Mutating a minibinder against a Flavobacteriaceae DUF1573 domain-containing protein

Target sequence: MKIILFLCLLPVLIWGQTKDNIDLIELEIKNRKYNFGNVKQDTLISKTFILKNVSKKDIALNMSSTSCICTEAKLNKNKLAPNEEAKLIMKFDTTGKIGESKVYAIIDSNTEQQFYRFLIFGNVIKKE

Starting binder sequence: SNSFNKIEKLLDKMFDKLQKMLKEKGVSDKDKKDIMRMFDQMEPLIEELLSGDDDDDDDDDEDDKIIDKFLKNFYEYFLELKKQQ

Computed backbone of the complex, before any changes:
């Protein structure tokens, strides 16, 4: 009876103490979404996202995709030693857009999560 | 709006679940990259399909089941496209 009860408690205790999302975070990203608000047409929107290596190993980063040709996304570097930061610079050309707009970028990495998705969005007002 | 935030939450869930599904299936790195590109390019269509379920139901368990079924079909669609090339 003691051994059976102890075995049943062990899985629960291990599971309850595991903080997979927090303890396994390798790349710290404080925000992945940016609302640019209301902008006039033909405005170039630019947002820089910060990615920090909070793991003990080197992280490799590469651009994977953007959601449209109107979006340019660029990493300022592709290798992060522990505690180093990279910048993802997303640019969205609002030419030919009116109304609610959103664009995405995906980066690829050697982390467990591997793919990270970023969003910029807002409303484009017709140019006077 | 509340509808925009609900849809974006669902898309974030789909993205994360898609990655997990592909890892469990042992999909090659090349195919993972192609599938993520397809997801990104098909996002407007995916969002339109999700908007058809725009009632007051905010049940995360039902969302998970709908997402899992969609992702299975999405992966099978990718395999069919790959086979035709």
């Amino acid at each position: 009876m003691k051994i059976i009860l102890f075995l049943c408690l062990l899985p629960v205790l291990i599971w309850g103490q595991t903080k997979d999302n927090i303890d396994l975070i390798e790349l710290e990203i404080k925000n992945r979404k940016y609302n640019f608000g209301n902008v006039k047409q033909d405005t170039l929107i630019s947002k820089t996202f910060i990615l920090k290596n909070v793991s003990k190993k080197d992280i490799a980063l590469n651009m994977s995709s953007t959601s449209c040709i109107c979006t340019e996304a660029k990493l300022n570097k592709n290798k992060l030693a522990p505690n180093e930061e990279a910048k993802l610079i997303m640019k969205f050309d609002t030419t030919g857009k009116i109304g609610e707009s959103k664009v995405y970028a995906i980066i690829d990495s050697n982390t467990e999560q591997q793919f990270y998705r970023f969003l910029i969005f807002g409303n484009v007002i017709k140019k006077e | 709006s509340n509808s925009f935030n609900k849809i974006e939450k669902l898309l974030d869930k789909m993205f994360d679940k898609l990655q997990k599904m592909l890892k469990e299936k042992g999909v090659s790195d090349k195919d993972k990259k192609d599938i993520m590109r397809m997801f990104d390019q098909m996002e407007p269509l995916i969002e339109e399909l999700l908007s058809g379920d725009d009632d007051d139901d905010d049940d995360d368990d039902e969302d998970d089941k709908i997402i899992d079924k969609f992702l299975k079909n999405f992966y099978e669609y990718f395999l069919e496209l790959k086979k035709q090339q």

All structures and effects of mutations described here were predicted by computer, not measured.

1. The starting binder served as the reference for L11E. In its first helix, L11 only grazed target K102, Y104 and R117. Computed binding stayed about the same, and the mutation was not kept. E11 formed a salt bridge with K102 and a hydrogen bond to Y104, but binder E8 lost those same interactions, so one glutamate probably just took over from another.

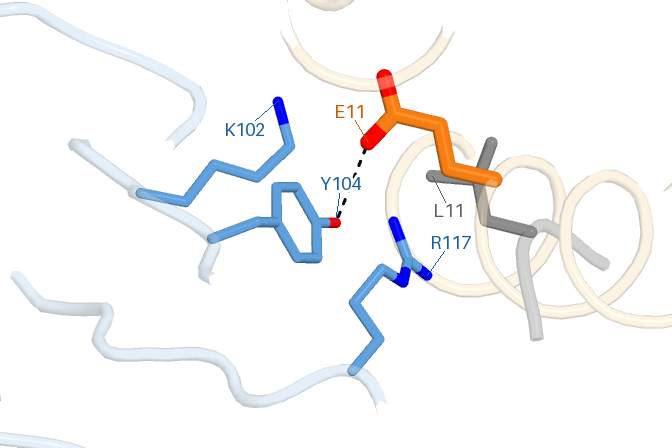
L11E with target K102, Y104 and R117, showing the old side chain in gray, the new one in orange and target residues in blue. Here and below, any dashes link polar atoms that lie close in one sampled model; the text goes by what most predictions agree on, which may be fewer bonds.

2. E47Y replaced a glutamate in the binder's second helix that formed a salt bridge with target K102. The modelled interaction got much weaker, and E47 stayed. The tyrosine rested against K102 without pairing with its charge, and binder D40 lost its packing against target S67. The large ring may have been hard to accommodate beside the lysine.

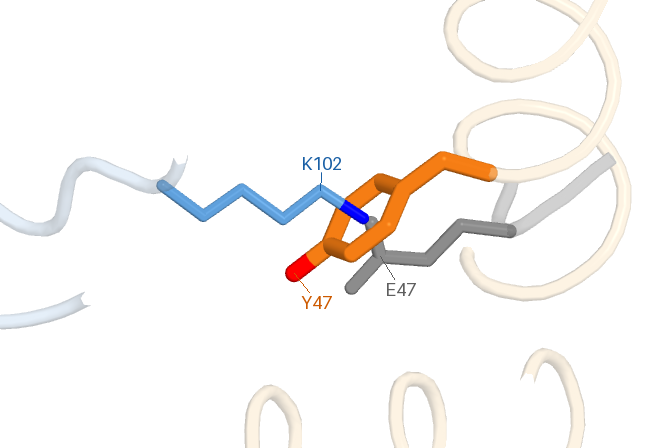
E47Y beside target K102.

3. D12E/E47D lengthened one acidic side chain and shortened another. Binder D12, in the first helix, had formed salt bridges with target K33 and R117, and E47 with target K102. The pair was predicted to impair binding and was dropped. D47 still paired with K102, whereas E12 held K33 but lost R117. That loss was a plausible cause, although this design alone could not separate the mutations.

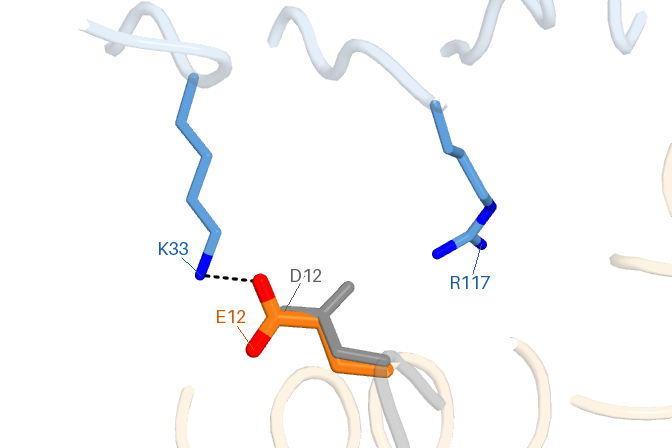
D12E with target K33 and R117.

4. R37L put a hydrophobic residue in the second helix, where the arginine had made only glancing contact with target S65. This was predicted to destabilize the complex severely, so the reference stood. The mutant could not be placed on the target with confidence, and the arginine's sparse contacts did not explain so large an effect.

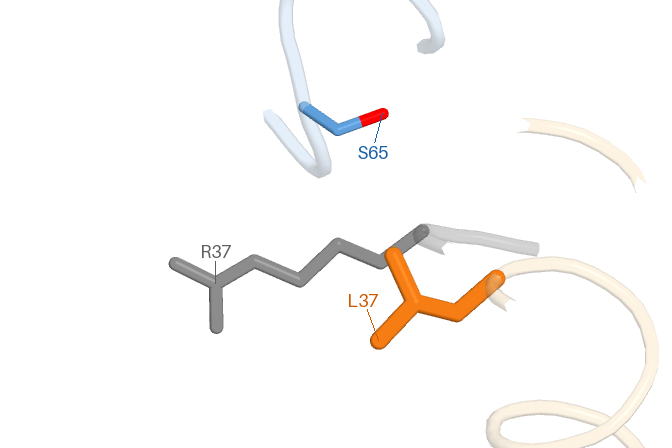
R37L near target S65.

5. E47D was tested alone, shortening the side chain that paired with target K102. Computed binding was essentially unchanged, and the mutation was not adopted. The aspartate preserved the salt bridge, suggesting that either acid could reach the lysine. This also pointed to D12E as the likely source of the loss in design 3.

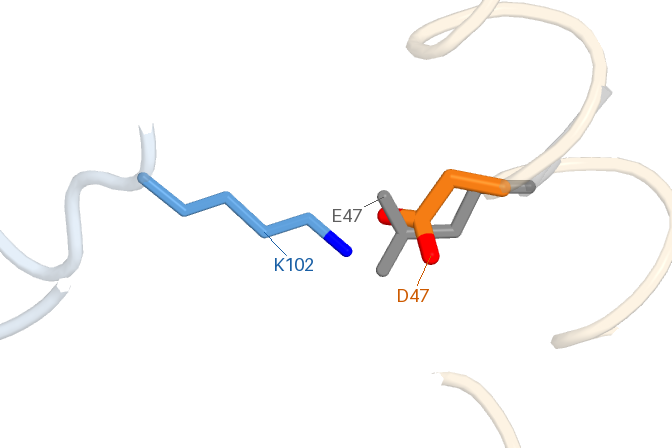
E47D beside target K102.

6. D40I changed a second-helix aspartate that hydrogen-bonded to target S65 and the backbone of S67, and lay against S67 and I106. The modelled interaction got stronger, and this design became the reference. I40 nestled against target S65, T66, S67, Y104, I106 and R117. Elsewhere, binder E8 gained a salt bridge with target R117, and binder D16 a hydrogen bond to target Q113. Covering the nonpolar surfaces of Y104 and I106 with a branched hydrocarbon probably outweighed the lost hydrogen bonds, and it avoided the cost of stripping water from a charged group.

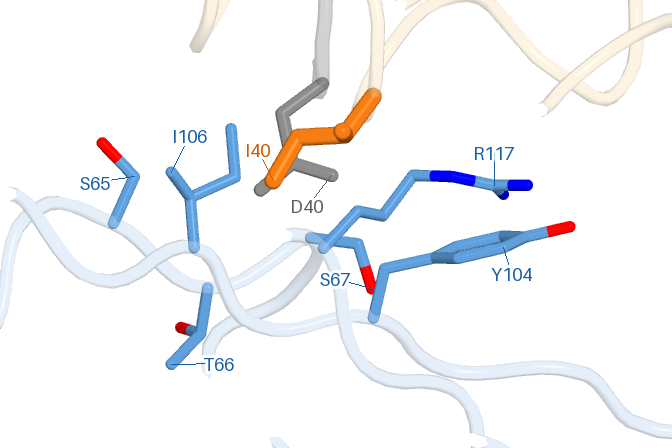
D40I with target S65, T66, S67, Y104, I106 and R117.

7. E8K reversed a charge in the first helix of the D40I reference. E8 had formed salt bridges with target K102 and R117, hydrogen-bonded to Y104 and touched L119. Predicted binding hardly moved, and the reference was retained. K8 lay along target K102 and F121, while binder S1 and F4 gained contacts with target E100. These new contacts may have offset the loss of the glutamate's polar interactions and of binder contacts with target Q113 and Y116.

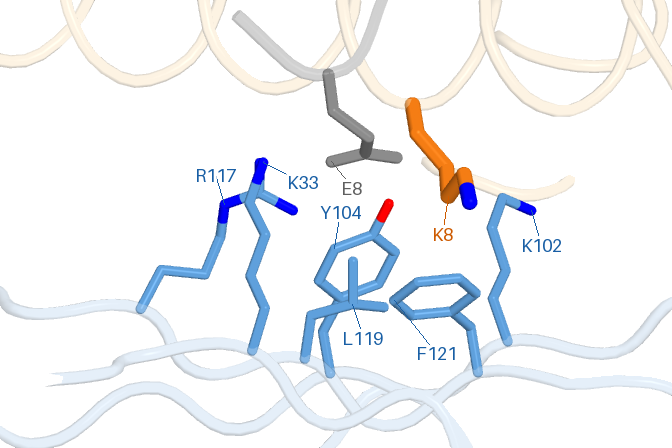
E8K among target K33, K102, Y104, R117, L119 and F121.

8. E47I exchanged the acid paired with target K102 for a branched, nonpolar residue. The complex was predicted to be about as stable as before, and the mutation was set aside. I47 scarcely reached K102, and binder E43 lost its hydrogen bond to target Y104. The salt bridge at position 47 thus seemed dispensable, making bulk a likelier explanation than lost charge for the tyrosine result.

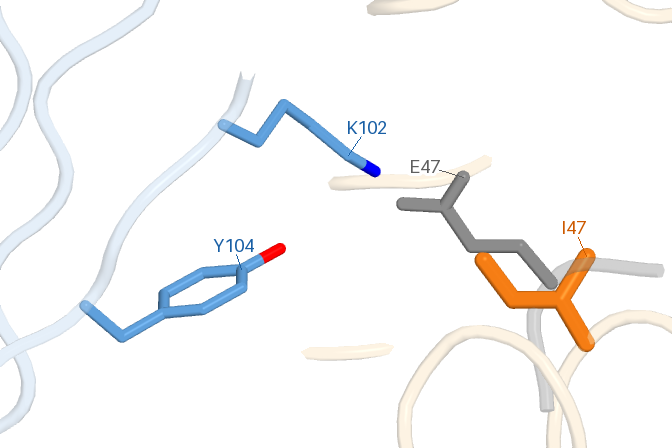
E47I near target K102 and Y104.

9. E8D shortened the binder glutamate that contacted target K102, Y104, R117 and L119. Computed binding held level, so E8 remained. The aspartate gave up those partners and formed a salt bridge with target K33 instead. With several basic target residues nearby, a shorter acid could apparently find a different partner at little net cost.

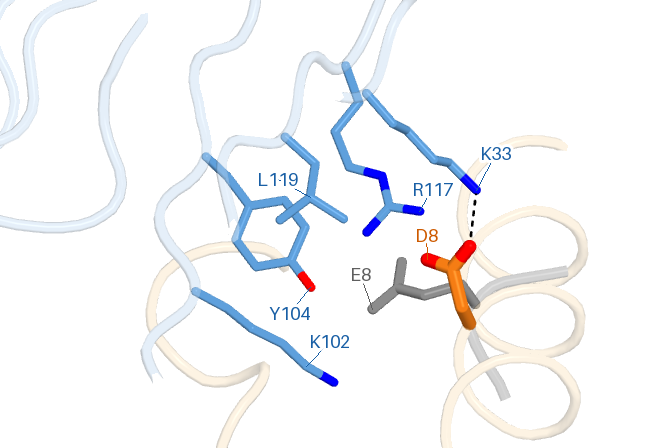
E8D among target K33, K102, Y104, R117 and L119.

10. E8Q preserved the glutamate's size but removed the charge it had used to pair with target K102 and R117. The mutation was predicted to weaken binding and was discarded. Q8 hydrogen-bonded to target Y104 and R117 and still touched L119, while binder I40 lost contact with R117. Neutral hydrogen bonds seemed a poor substitute for salt bridges, and glutamine did not pick up the alternative contacts found with lysine or aspartate.

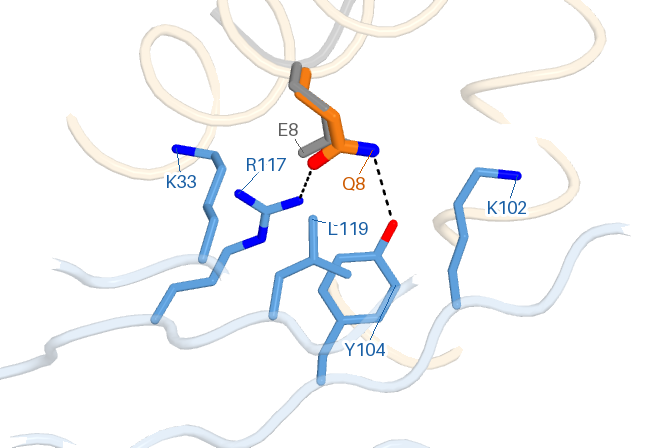
E8Q among target K33, K102, Y104, R117 and L119.

11. L11Y enlarged a binder residue that only brushed target Y104 and R117 in the reference. Computed binding went down, and the leucine was kept. Y11 leaned against R117, but binder I40 lost its own contact with that arginine, and the hydrogen bonds from binder D16 and K32 to target Q113 and Q114 disappeared. The ring may have disturbed the surrounding fit in a way that the smaller leucine and glutamate did not.

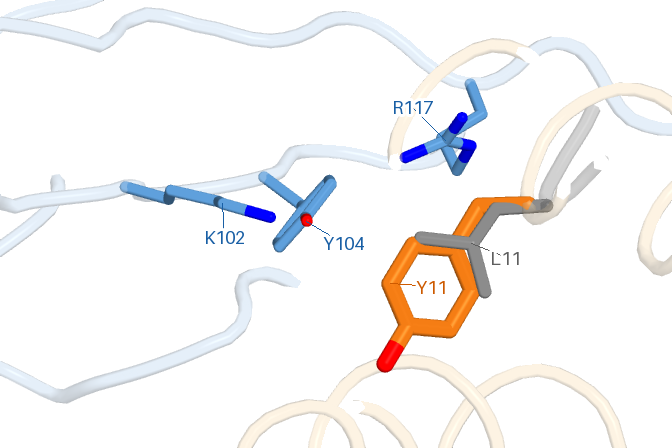
L11Y with target K102, Y104 and R117.

12. F4V/L11D altered two positions in the first helix. F4 had rested against target K102 and F121, while L11 lightly touched target Y104 and R117. The modelled interaction got far weaker, and neither mutation was carried forward. V4 made only a marginal contact with target E100. D11 hydrogen-bonded to Y104, but binder E8 lost its polar interactions with K102, Y104 and R117. Both the missing aromatic ring and the disruption around E8 could have contributed, and their shares could not be separated.

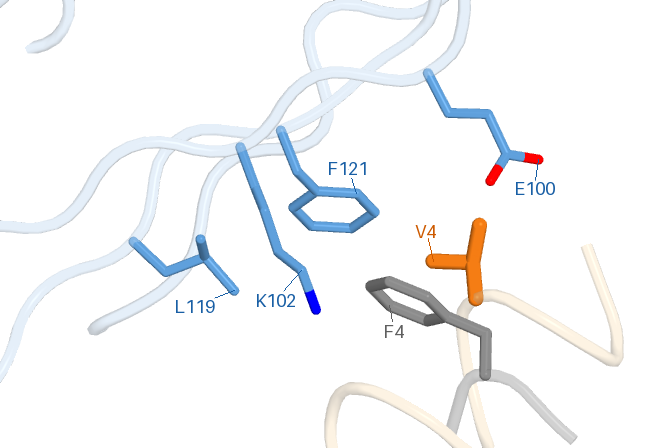
F4V with target E100, K102, L119 and F121.

13. K33L replaced the binder's own K33, a second-helix lysine that formed a salt bridge with target D108 and lay against F115. Computed binding fell sharply, leaving the reference unchanged. Leucine kept the F115 contact but could not pair with D108, and binder D29 lost a hydrogen bond to target Q114. Binder R37 gained one to the backbone of target S64. Lysine probably suited this site because it offered both a hydrocarbon stem for the ring and a positive tip for the acid.

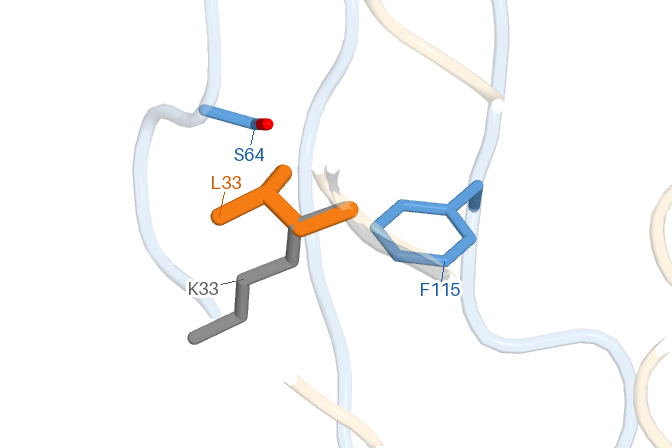
K33L with target S64 and F115, the old binder overlaid on the new pose.

14. E47S placed a small polar residue where the glutamate had paired with target K102. It was predicted to stabilize the complex, and D40I/E47S became the reference. S47 hydrogen-bonded to K102. Since aspartate and isoleucine had made little difference and tyrosine had been strongly disfavored, the site seemed to prefer a compact side chain that could meet the lysine without crowding it. The contacts alone did not show why serine outdid aspartate.

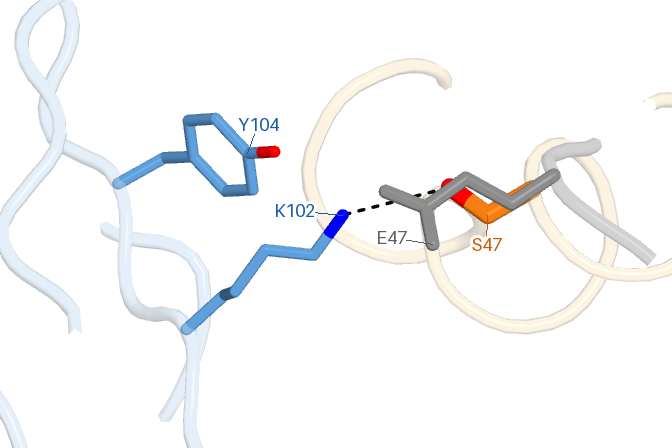
E47S near target K102 and Y104.

15. F4N substituted a small amide for the binder ring that lay against target K102 and F121. The modelled interaction got weaker, so F4 stayed. N4 found no consistent partner on the target, and binder E43 lost its salt bridge with K102. Together with design 12, this suggested that position 4 needed a large nonpolar surface to span the lysine's stem and the target's phenylalanine.

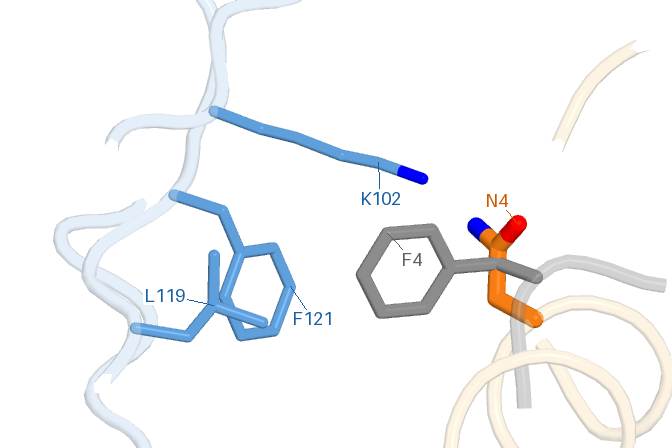
F4N with target K102, L119 and F121.

16. E8A trimmed the side chain at binder position 8 to a methyl group. In this reference, E8 formed salt bridges with target K33, K102 and R117, hydrogen-bonded to Y104 and touched L119. The mutation was predicted to impair binding greatly and was rejected. A8 was left with a faint contact to target K33, and binder F15 and K32 lost interactions with target Y116 and Q114, respectively. Unlike lysine or aspartate, alanine apparently offered nothing to replace what the glutamate had supplied.

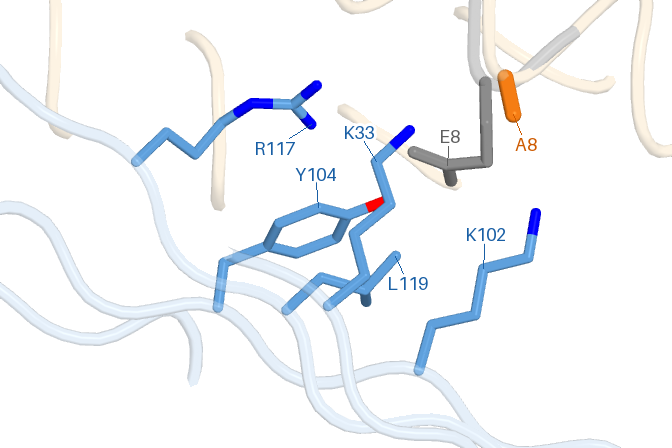
E8A among target K33, K102, Y104, R117 and L119.

17. E8K/Q19I combined two first-helix mutations. E8 had engaged target K33, K102, Y104, R117 and L119, while Q19 lay against target Q113 and F115 and hydrogen-bonded to the F115 backbone. Computed binding went up, and this design became the reference. K8 again settled against target K102 and F121, binder S1 hydrogen-bonded to target E100, and binder F4 also reached E100. I19 only skimmed Q113 and F115, so its contacts did not explain the gain. E8K alone had been neutral, but that was before E47S, and Q19I was never tested alone, so neither mutation could be given sole credit.

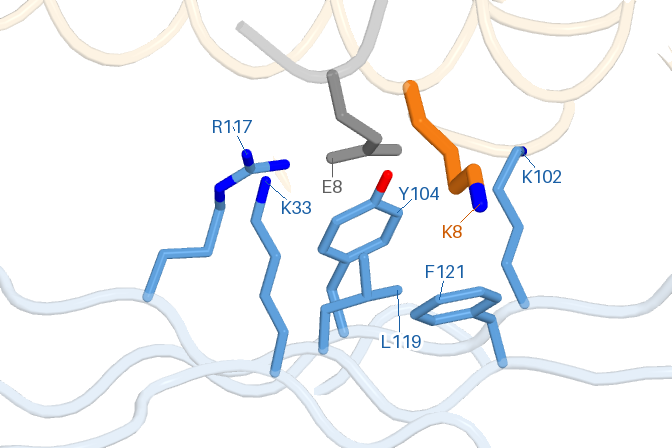
E8K among target K33, K102, Y104, R117, L119 and F121.

The best design overall carried E8K/Q19I/D40I/E47S. It was predicted to bind much more strongly than the starting binder, and its interface was modelled with confidence.

Final binder sequence: SNSFNKIKKLLDKMFDKLIKMLKEKGVSDKDKKDIMRMFIQMEPLISELLSGDDDDDDDDDEDDKIIDKFLKNFYEYFLELKKQQ

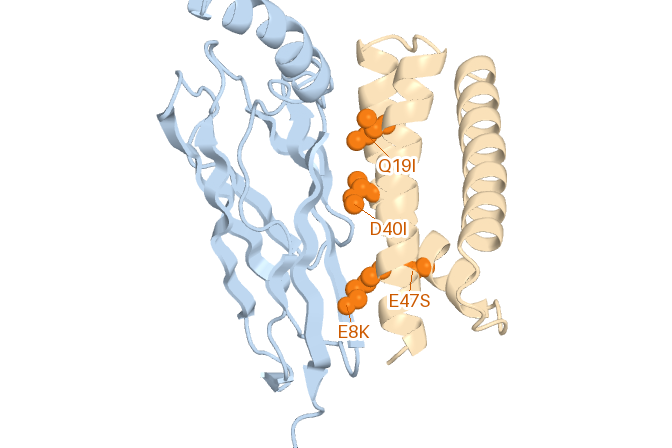
The final complex, with the target in pale blue, the binder in pale orange and the side chains that differ from the start as orange spheres.

Against this target, the predictions favored nonpolar packing on the exposed strands, supported by well-placed charges. They favored a branched hydrophobic residue at binder position 40, over target Y104 and I106, and an aromatic ring at position 4, against target K102 and F121. Binder F15 and M36 also covered target I106 and F115, though neither was varied. Among the charged binder residues, the predictions favored lysine at 33 for target D108 and, on less direct evidence, aspartate at 12 for target K33 and R117. A small hydrogen-bonding residue did best at binder position 47, beside target K102. Position 8 accepted glutamate, aspartate or lysine, each with its own contacts, and lysine there was favored in combination with isoleucine at 19.

The predictions argued against tyrosine at binder positions 11 and 47, smaller residues at 4, glutamine or alanine at 8, and leucine in place of the basic residues at 33 and 37, even though R37 had hardly contacted the target in the starting model.